# Reading a minibinder's interface with TonB

The target was the energy transducer TonB from Gluconobacter japonicus, modelled with this sequence: MACVCLMQVLGGFWYFHHQNDSRANRRASINWALTPAMKYPKNLLLRQVQDRVSLTCQVDPTGYAHGCHITDGRYMEFNQTALVFVEHAIFNPALQNGHPVKDDHYTLHINFRVK

The starting design was a 67-residue minibinder: NENYLIGMAVVMFEDPDKGMSELNFYVFRRDSDELIKIYVKEVKSYEEAEELADELKEISEKELEEQ

Co-folded model of the target and the binder:
Amino acid sequence: MACVCLMQVLGGFWYFHHQNDSRANRRASINWALTPAMKYPKNLLLRQVQDRVSLTCQVDPTGYAHGCHITDGRYMEFNQTALVFVEHAIFNPALQNGHPVKDDHYTLHINFRVK
Amino acid sequence: NENYLIGMAVVMFEDPDKGMSELNFYVFRRDSDELIKIYVKEVKSYEEAEELADELKEISEKELEEQ
């Protein structure tokens, strides 16, 4: 069922059906309030090591990640840190027509930088 | 600073328009395993994360000098 957005211009009156519609669509997103913070491995920070880690998971309709794997990353400890983070993350699940659905291709990038 | 280690991790979605990203900003004492502080902030883009990280670095350095 497609989401229908109606704008009516009758003497300057505006009506937005989709804002009160239970048929919202969105991709999965991390619930930051409920998700433990990422850690920076101190030994890598001490050595001033930086990297960008990429990973892909499936996010189920209950808000949990499954089947996570690293797609890019040069350092095992950064890669493991990223996997621990996402495996403990709690998600707002994807919605299709207002209903929680699986997000099959949730991709995450973590940039570890020295300041 | 020779006494402190300062780093960050920016957690981002594949498409930054799909949701909020997170900046994690860390200050460690160099001579111990103890984390001195962490700031955790939601950001809308990597550019916002970098700007906030610059501000947090300045704040952290000022606070450490006052100790």

The binder's first strand paired through backbone hydrogen bonds with the target segment from His109 to Lys115. At one end, binder Leu5 rested against target Lys42, Leu45 and Leu46. Toward the other, binder Val11 and Phe13 met a hydrophobic patch around target Trp32. The binder's second strand lay against target Met38 to Tyr40, and its helix reached target Lys115.

All structures and effects on binding here are computed estimates, not measurements. Each mutant was made from the best design so far and compared with it.

## The loop after the first strand

The Gly19Glu mutant was predicted to bind far more loosely than the starting design. Neither residue made a steady target contact from this loop, and the distant hydrogen bond from the binder's Ser32 backbone to target Lys42 disappeared. Glycine's flexibility may have mattered in this version of the loop, but the contacts gave no clear explanation.

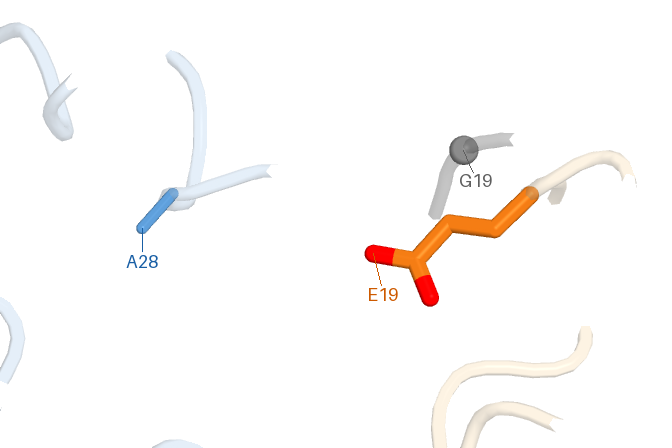
Gly19Glu near target Ala28, with the old side chain gray, the new one orange and the target blue. The close-ups each come from a single predicted structure, whose polar contacts are dashed; a bond that most other predictions lack is treated as absent in the text.

For Lys18Asp, expected binding was also much weaker. Binder Lys18 had leaned against target Arg27 despite their shared positive charge. Aspartate removed that repulsion but only grazed the arginine, forming no salt bridge, and binder Ser32 again lost its bond. A complementary charge may be worth little unless it is positioned to pair.

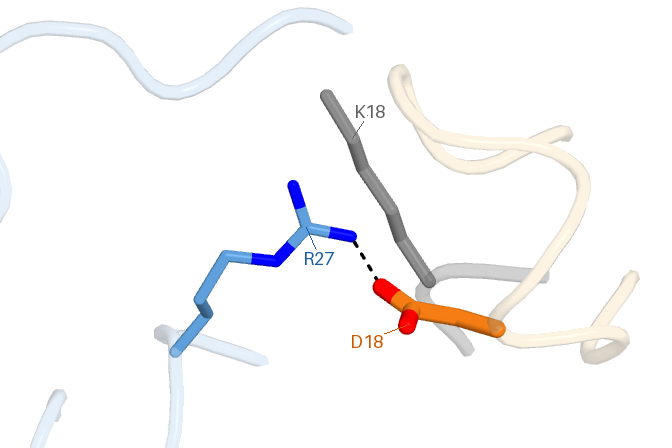
Lys18Asp beside target Arg27, with the old binder superimposed on the new pose.

Glu14Gln showed far poorer modelled binding. Binder Glu14 had touched target Thr107 and hydrogen-bonded to target His109. Glutamine bonded to the threonine and left the histidine, suggesting that an acidic group facing His109 was worth more than a neutral amide of similar size.

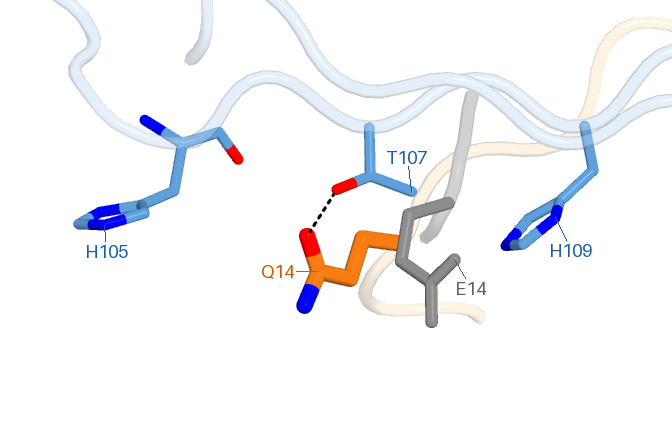
Glu14Gln with target His105, Thr107 and His109.

## The beginning of the first strand

Leu5Arg was computed to be strongly affinity-lowering. The leucine had nestled against target Lys42, Leu45 and Leu46, whereas arginine held no lasting contact. A greasy surface bordered by lysine was probably a poor home for a positive side chain.

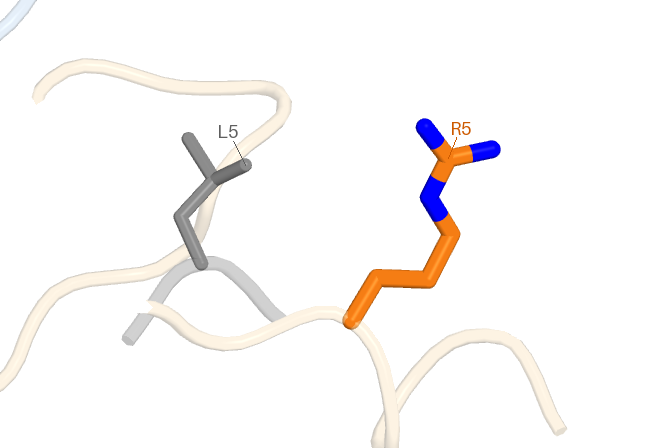
Leu5Arg, with the old binder superimposed on the new pose.

With Ile6Met in the sequence, predicted affinity was higher, and the substitution was carried forward. Both residues lay against target Lys115 and shared a backbone hydrogen bond with it. Unbranched, flexible methionine may have fitted more comfortably, though the unchanged contacts did not explain the gain.

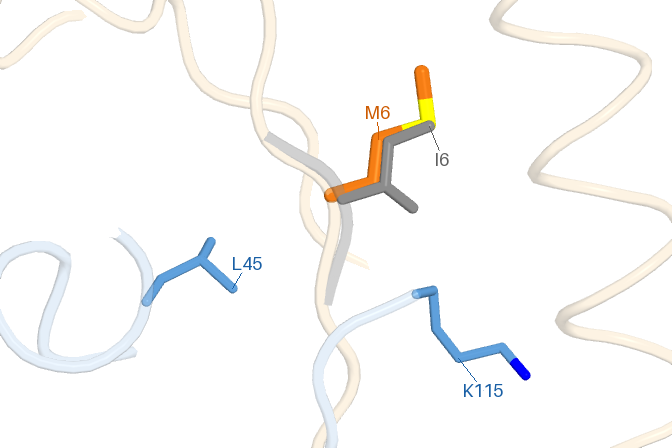
Ile6Met with target Leu45 and Lys115.

## Around target Trp32 and the adjoining loop

Applied to the best design so far, Val40Arg favored binding in the prediction and was kept alongside Ile6Met. On the binder's third strand, valine had scarcely reached target Ala37. Arginine rested against it and hydrogen-bonded to the backbone of target Thr35, so its length and donor groups plausibly helped. Elsewhere, binder Asp15 gained a salt bridge to target Arg27.

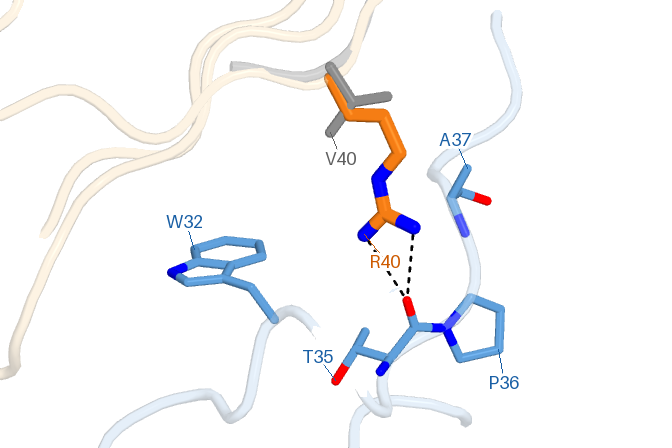
Val40Arg with target Trp32, Thr35, Pro36 and Ala37.

Met20Thr was predicted to be on par with the best design so far and was not kept. This loop position lost its backbone hydrogen bond to target Trp32, and binder Phe13 withdrew from target Ile30, Trp32 and Leu108. Binder Val11 regained contact with target Ile110, perhaps compensating.

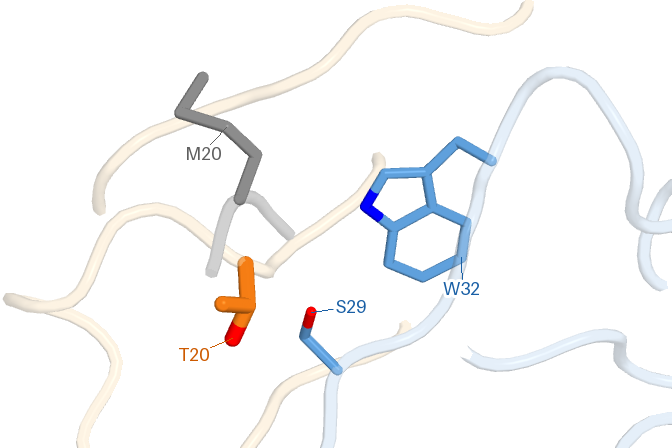
Met20Thr with target Ser29 and Trp32.

For Met20Ile, expected binding was likewise about the same, so methionine stayed. Isoleucine preserved the backbone bond to target Trp32. Together, the two mutants suggested that this position depended little on its side chain.

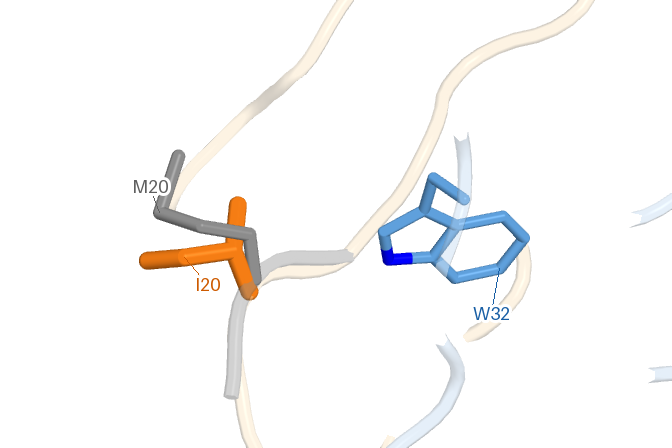
Met20Ile beside target Trp32.

## Along the paired strands

Ala9Thr showed essentially unchanged modelled binding and was set aside. Alanine had touched target Phe112, and threonine added target Met38 and Tyr40. However, binder Phe28 lost its own contact with that tyrosine, so the larger residue may simply have redistributed the packing.

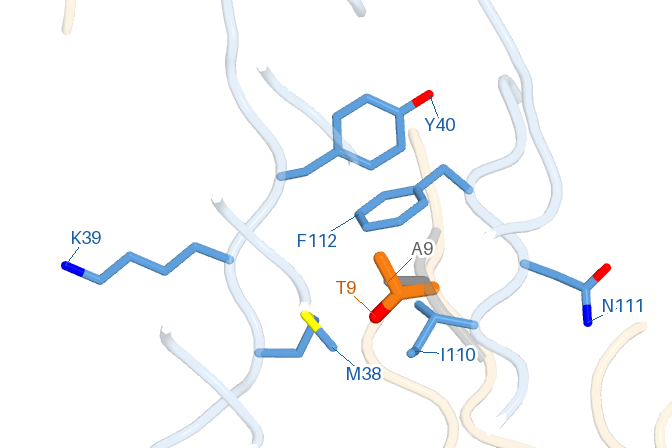
Ala9Thr among target Met38 to Tyr40 and Ile110 to Phe112.

Met8Pro was computed to lower affinity sharply. Methionine had lain against target Arg113 and Lys115 while pairing with the arginine's backbone. Proline bonded to the lysine's backbone instead, binder Met6 lost its hold there, and binder Ala9 left target Phe112. Proline has no backbone NH to donate, which probably disrupted the strand pairing.

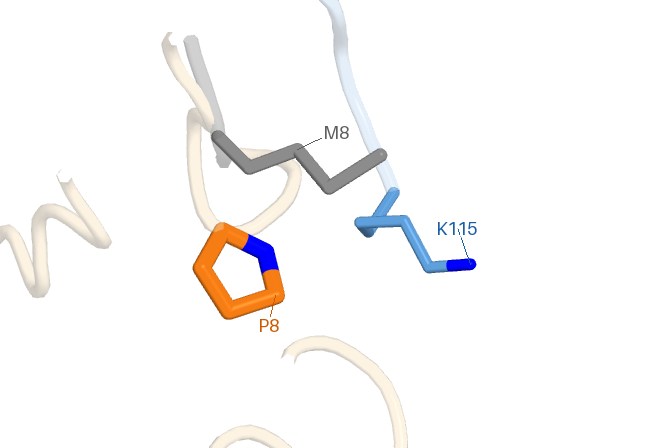
Met8Pro near target Lys115, with the old binder superimposed on the new pose.

Once Val10Asp/Phe28Met was introduced, predicted affinity was lower. Aspartate kept the backbone bond to target Asn111, added a further bond to it and formed a salt bridge with target Arg113. Methionine retained phenylalanine's contacts with target Lys42 and Leu45 but lost Tyr40. Binder Val11 and Phe13 also lost target Phe85 and Trp32, respectively. Lost hydrophobic packing may have outweighed the polar gains, but neither substitution could be blamed alone.

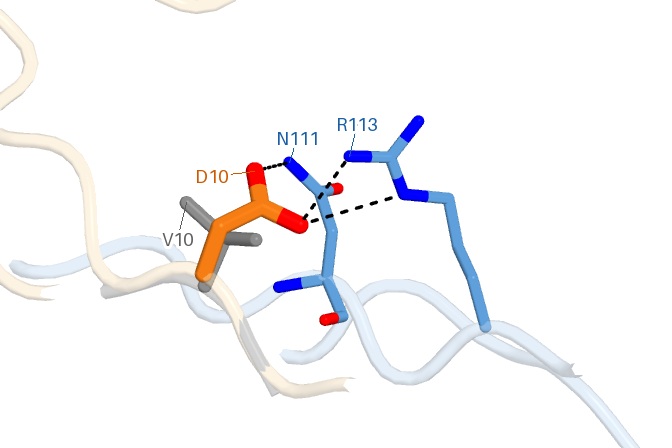
Val10Asp with target Asn111 and Arg113.

## Where the first strand meets the loop

Lys18Asp, now applied to the design carrying Ile6Met/Val40Arg, was binding-neutral in the prediction and was not retained. This time aspartate replaced the like-charge encounter with a salt bridge to target Arg27, while giving up lysine's contact with target Tyr106. That bridge may explain why the earlier penalty did not recur.

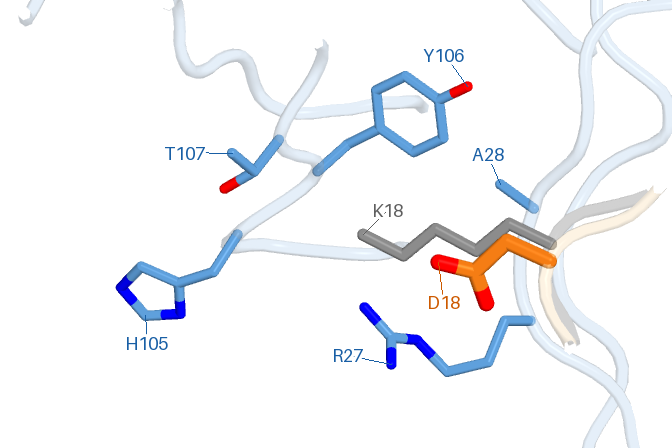
Lys18Asp with target Arg27, Ala28 and His105 to Thr107.

The Phe13Pro/Gly19Glu mutant was predicted to bind more tightly and became the best design so far. Proline kept only target Leu108 from phenylalanine's contacts, releasing Ile30, Trp32 and Tyr106. Binder Glu19 now touched target Ser29 and hydrogen-bonded to target Tyr106 and the Ile30 backbone, while binder Glu14 gained a backbone bond to target Thr107. Proline may have made room for a glutamate that previously found no partner, although its separate effect was untested.

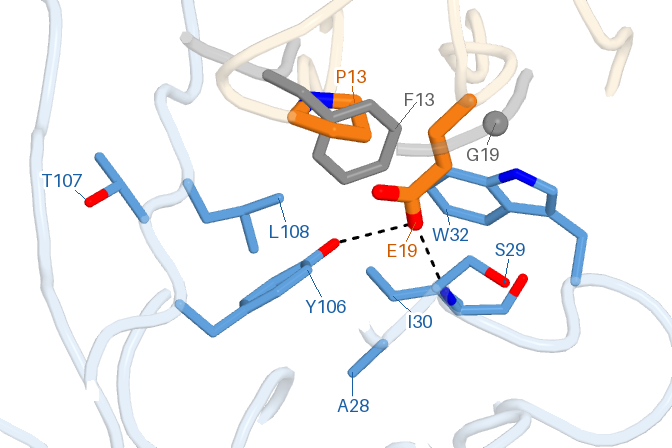
Phe13Pro/Gly19Glu with target Ala28 to Ile30, Trp32 and Tyr106 to Leu108.

For Pro13Trp, expected binding was weaker. Tryptophan traded target Leu108 for Arg27 and Tyr106, while binder Glu14 lost its hydrogen bond to target His109 and binder Glu42 left target Trp32. The bulky ring probably disturbed the arrangement that proline had allowed.

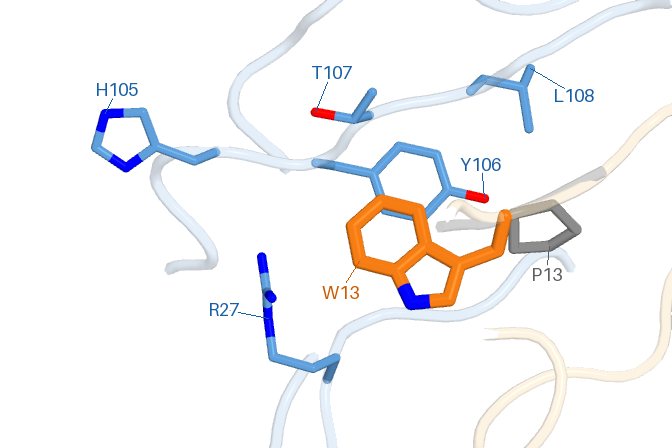
Pro13Trp with target Arg27 and His105 to Leu108.

## The second strand and the loop beyond it

Ser32Asp showed about the same modelled binding and was not adopted. Serine's backbone had bonded to target Lys42, whereas aspartate found no steady partner despite its opposite charge to lysine. That bond therefore seemed dispensable, and an unlikely sole cause of the early large drops.

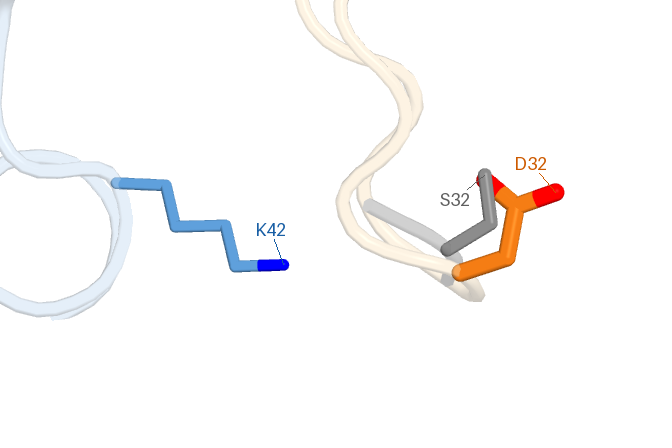
Ser32Asp near target Lys42.

Tyr26Glu was computed to be affinity-preserving, and tyrosine stayed. The ring had covered target Met38, Lys39 and Tyr40, with a hydrogen bond to the Met38 backbone. Glutamate bonded to the target's Tyr40 backbone instead, and binder Asn24 took over at Met38, possibly offsetting the lost packing.

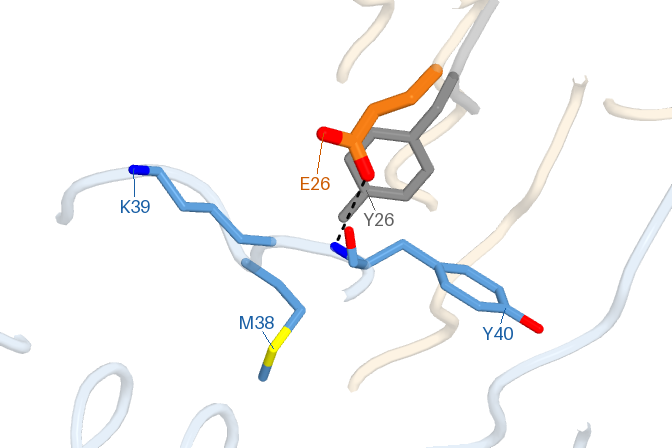
Tyr26Glu with target Met38, Lys39 and Tyr40.

## Side chains along the first strand

With Met8Arg/Met12Lys in place, predicted affinity fell. Both positions kept their backbone bonds, to target Arg113 and His109 respectively, but binder Met6 and Phe25 lost contact with target Lys115. Added positive charge near target Arg113 and Lys115 was a plausible cause, though the substitutions were not tested separately.

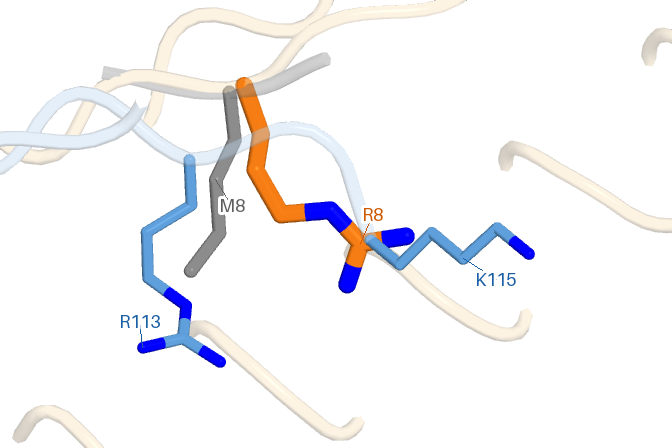
Met8Arg with target Arg113 and Lys115.

Applied to the best design so far, Val11Ile/Glu14Asp was neutral for predicted binding and was not kept. Isoleucine met the same target residues as valine: Trp32, Met38, Phe85, Leu108 and Ile110. Aspartate preserved glutamate's bonds to the target's Thr107 backbone and His109, consistent with charge mattering more than length here.

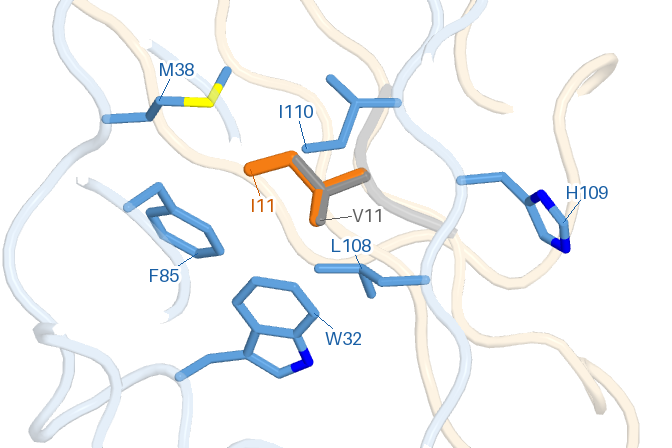
Val11Ile among target Trp32, Met38, Phe85 and Leu108 to Ile110.

## The whole interface

The best design overall carried Ile6Met/Phe13Pro/Gly19Glu/Val40Arg. It had a confidently modelled interface and was predicted to bind far better than the start.

Its sequence was: NENYLMGMAVVMPEDPDKEMSELNFYVFRRDSDELIKIYRKEVKSYEEAEELADELKEISEKELEEQ

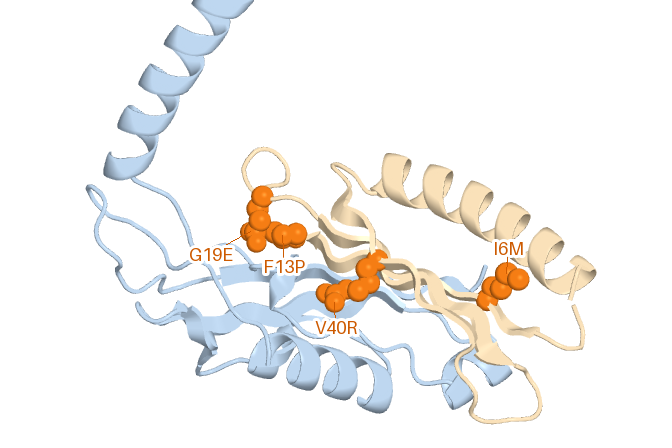
The final complex, with the target pale blue, the binder pale orange and side chains that differ from the start as orange spheres.

The predictions favored an intact strand pairing, with binder positions 6, 8, 10, 12 and 14 bonded to the target backbone from Lys115 back to Thr107. Along that strand they favored leucine at 5 against target Leu45 and Leu46, methionine at 6, a branched hydrophobic residue at 11 for the Trp32 patch, and an acid at 14 facing target His109. At the edges, they favored arginine at 40 reaching the target's backbone, and proline at 13 together with glutamate at 19. Binder positions 9, 20, 26 and 32 tolerated the substitutions tried.

The predictions disfavored arginine at 5, proline at 8, tryptophan in place of Pro13, glutamine at 14, and the pairs Met8Arg/Met12Lys and Val10Asp/Phe28Met. Acids at binder positions 18 and 19 depended on context, and avoided a predicted penalty only in designs where they reached a bonding partner on the target.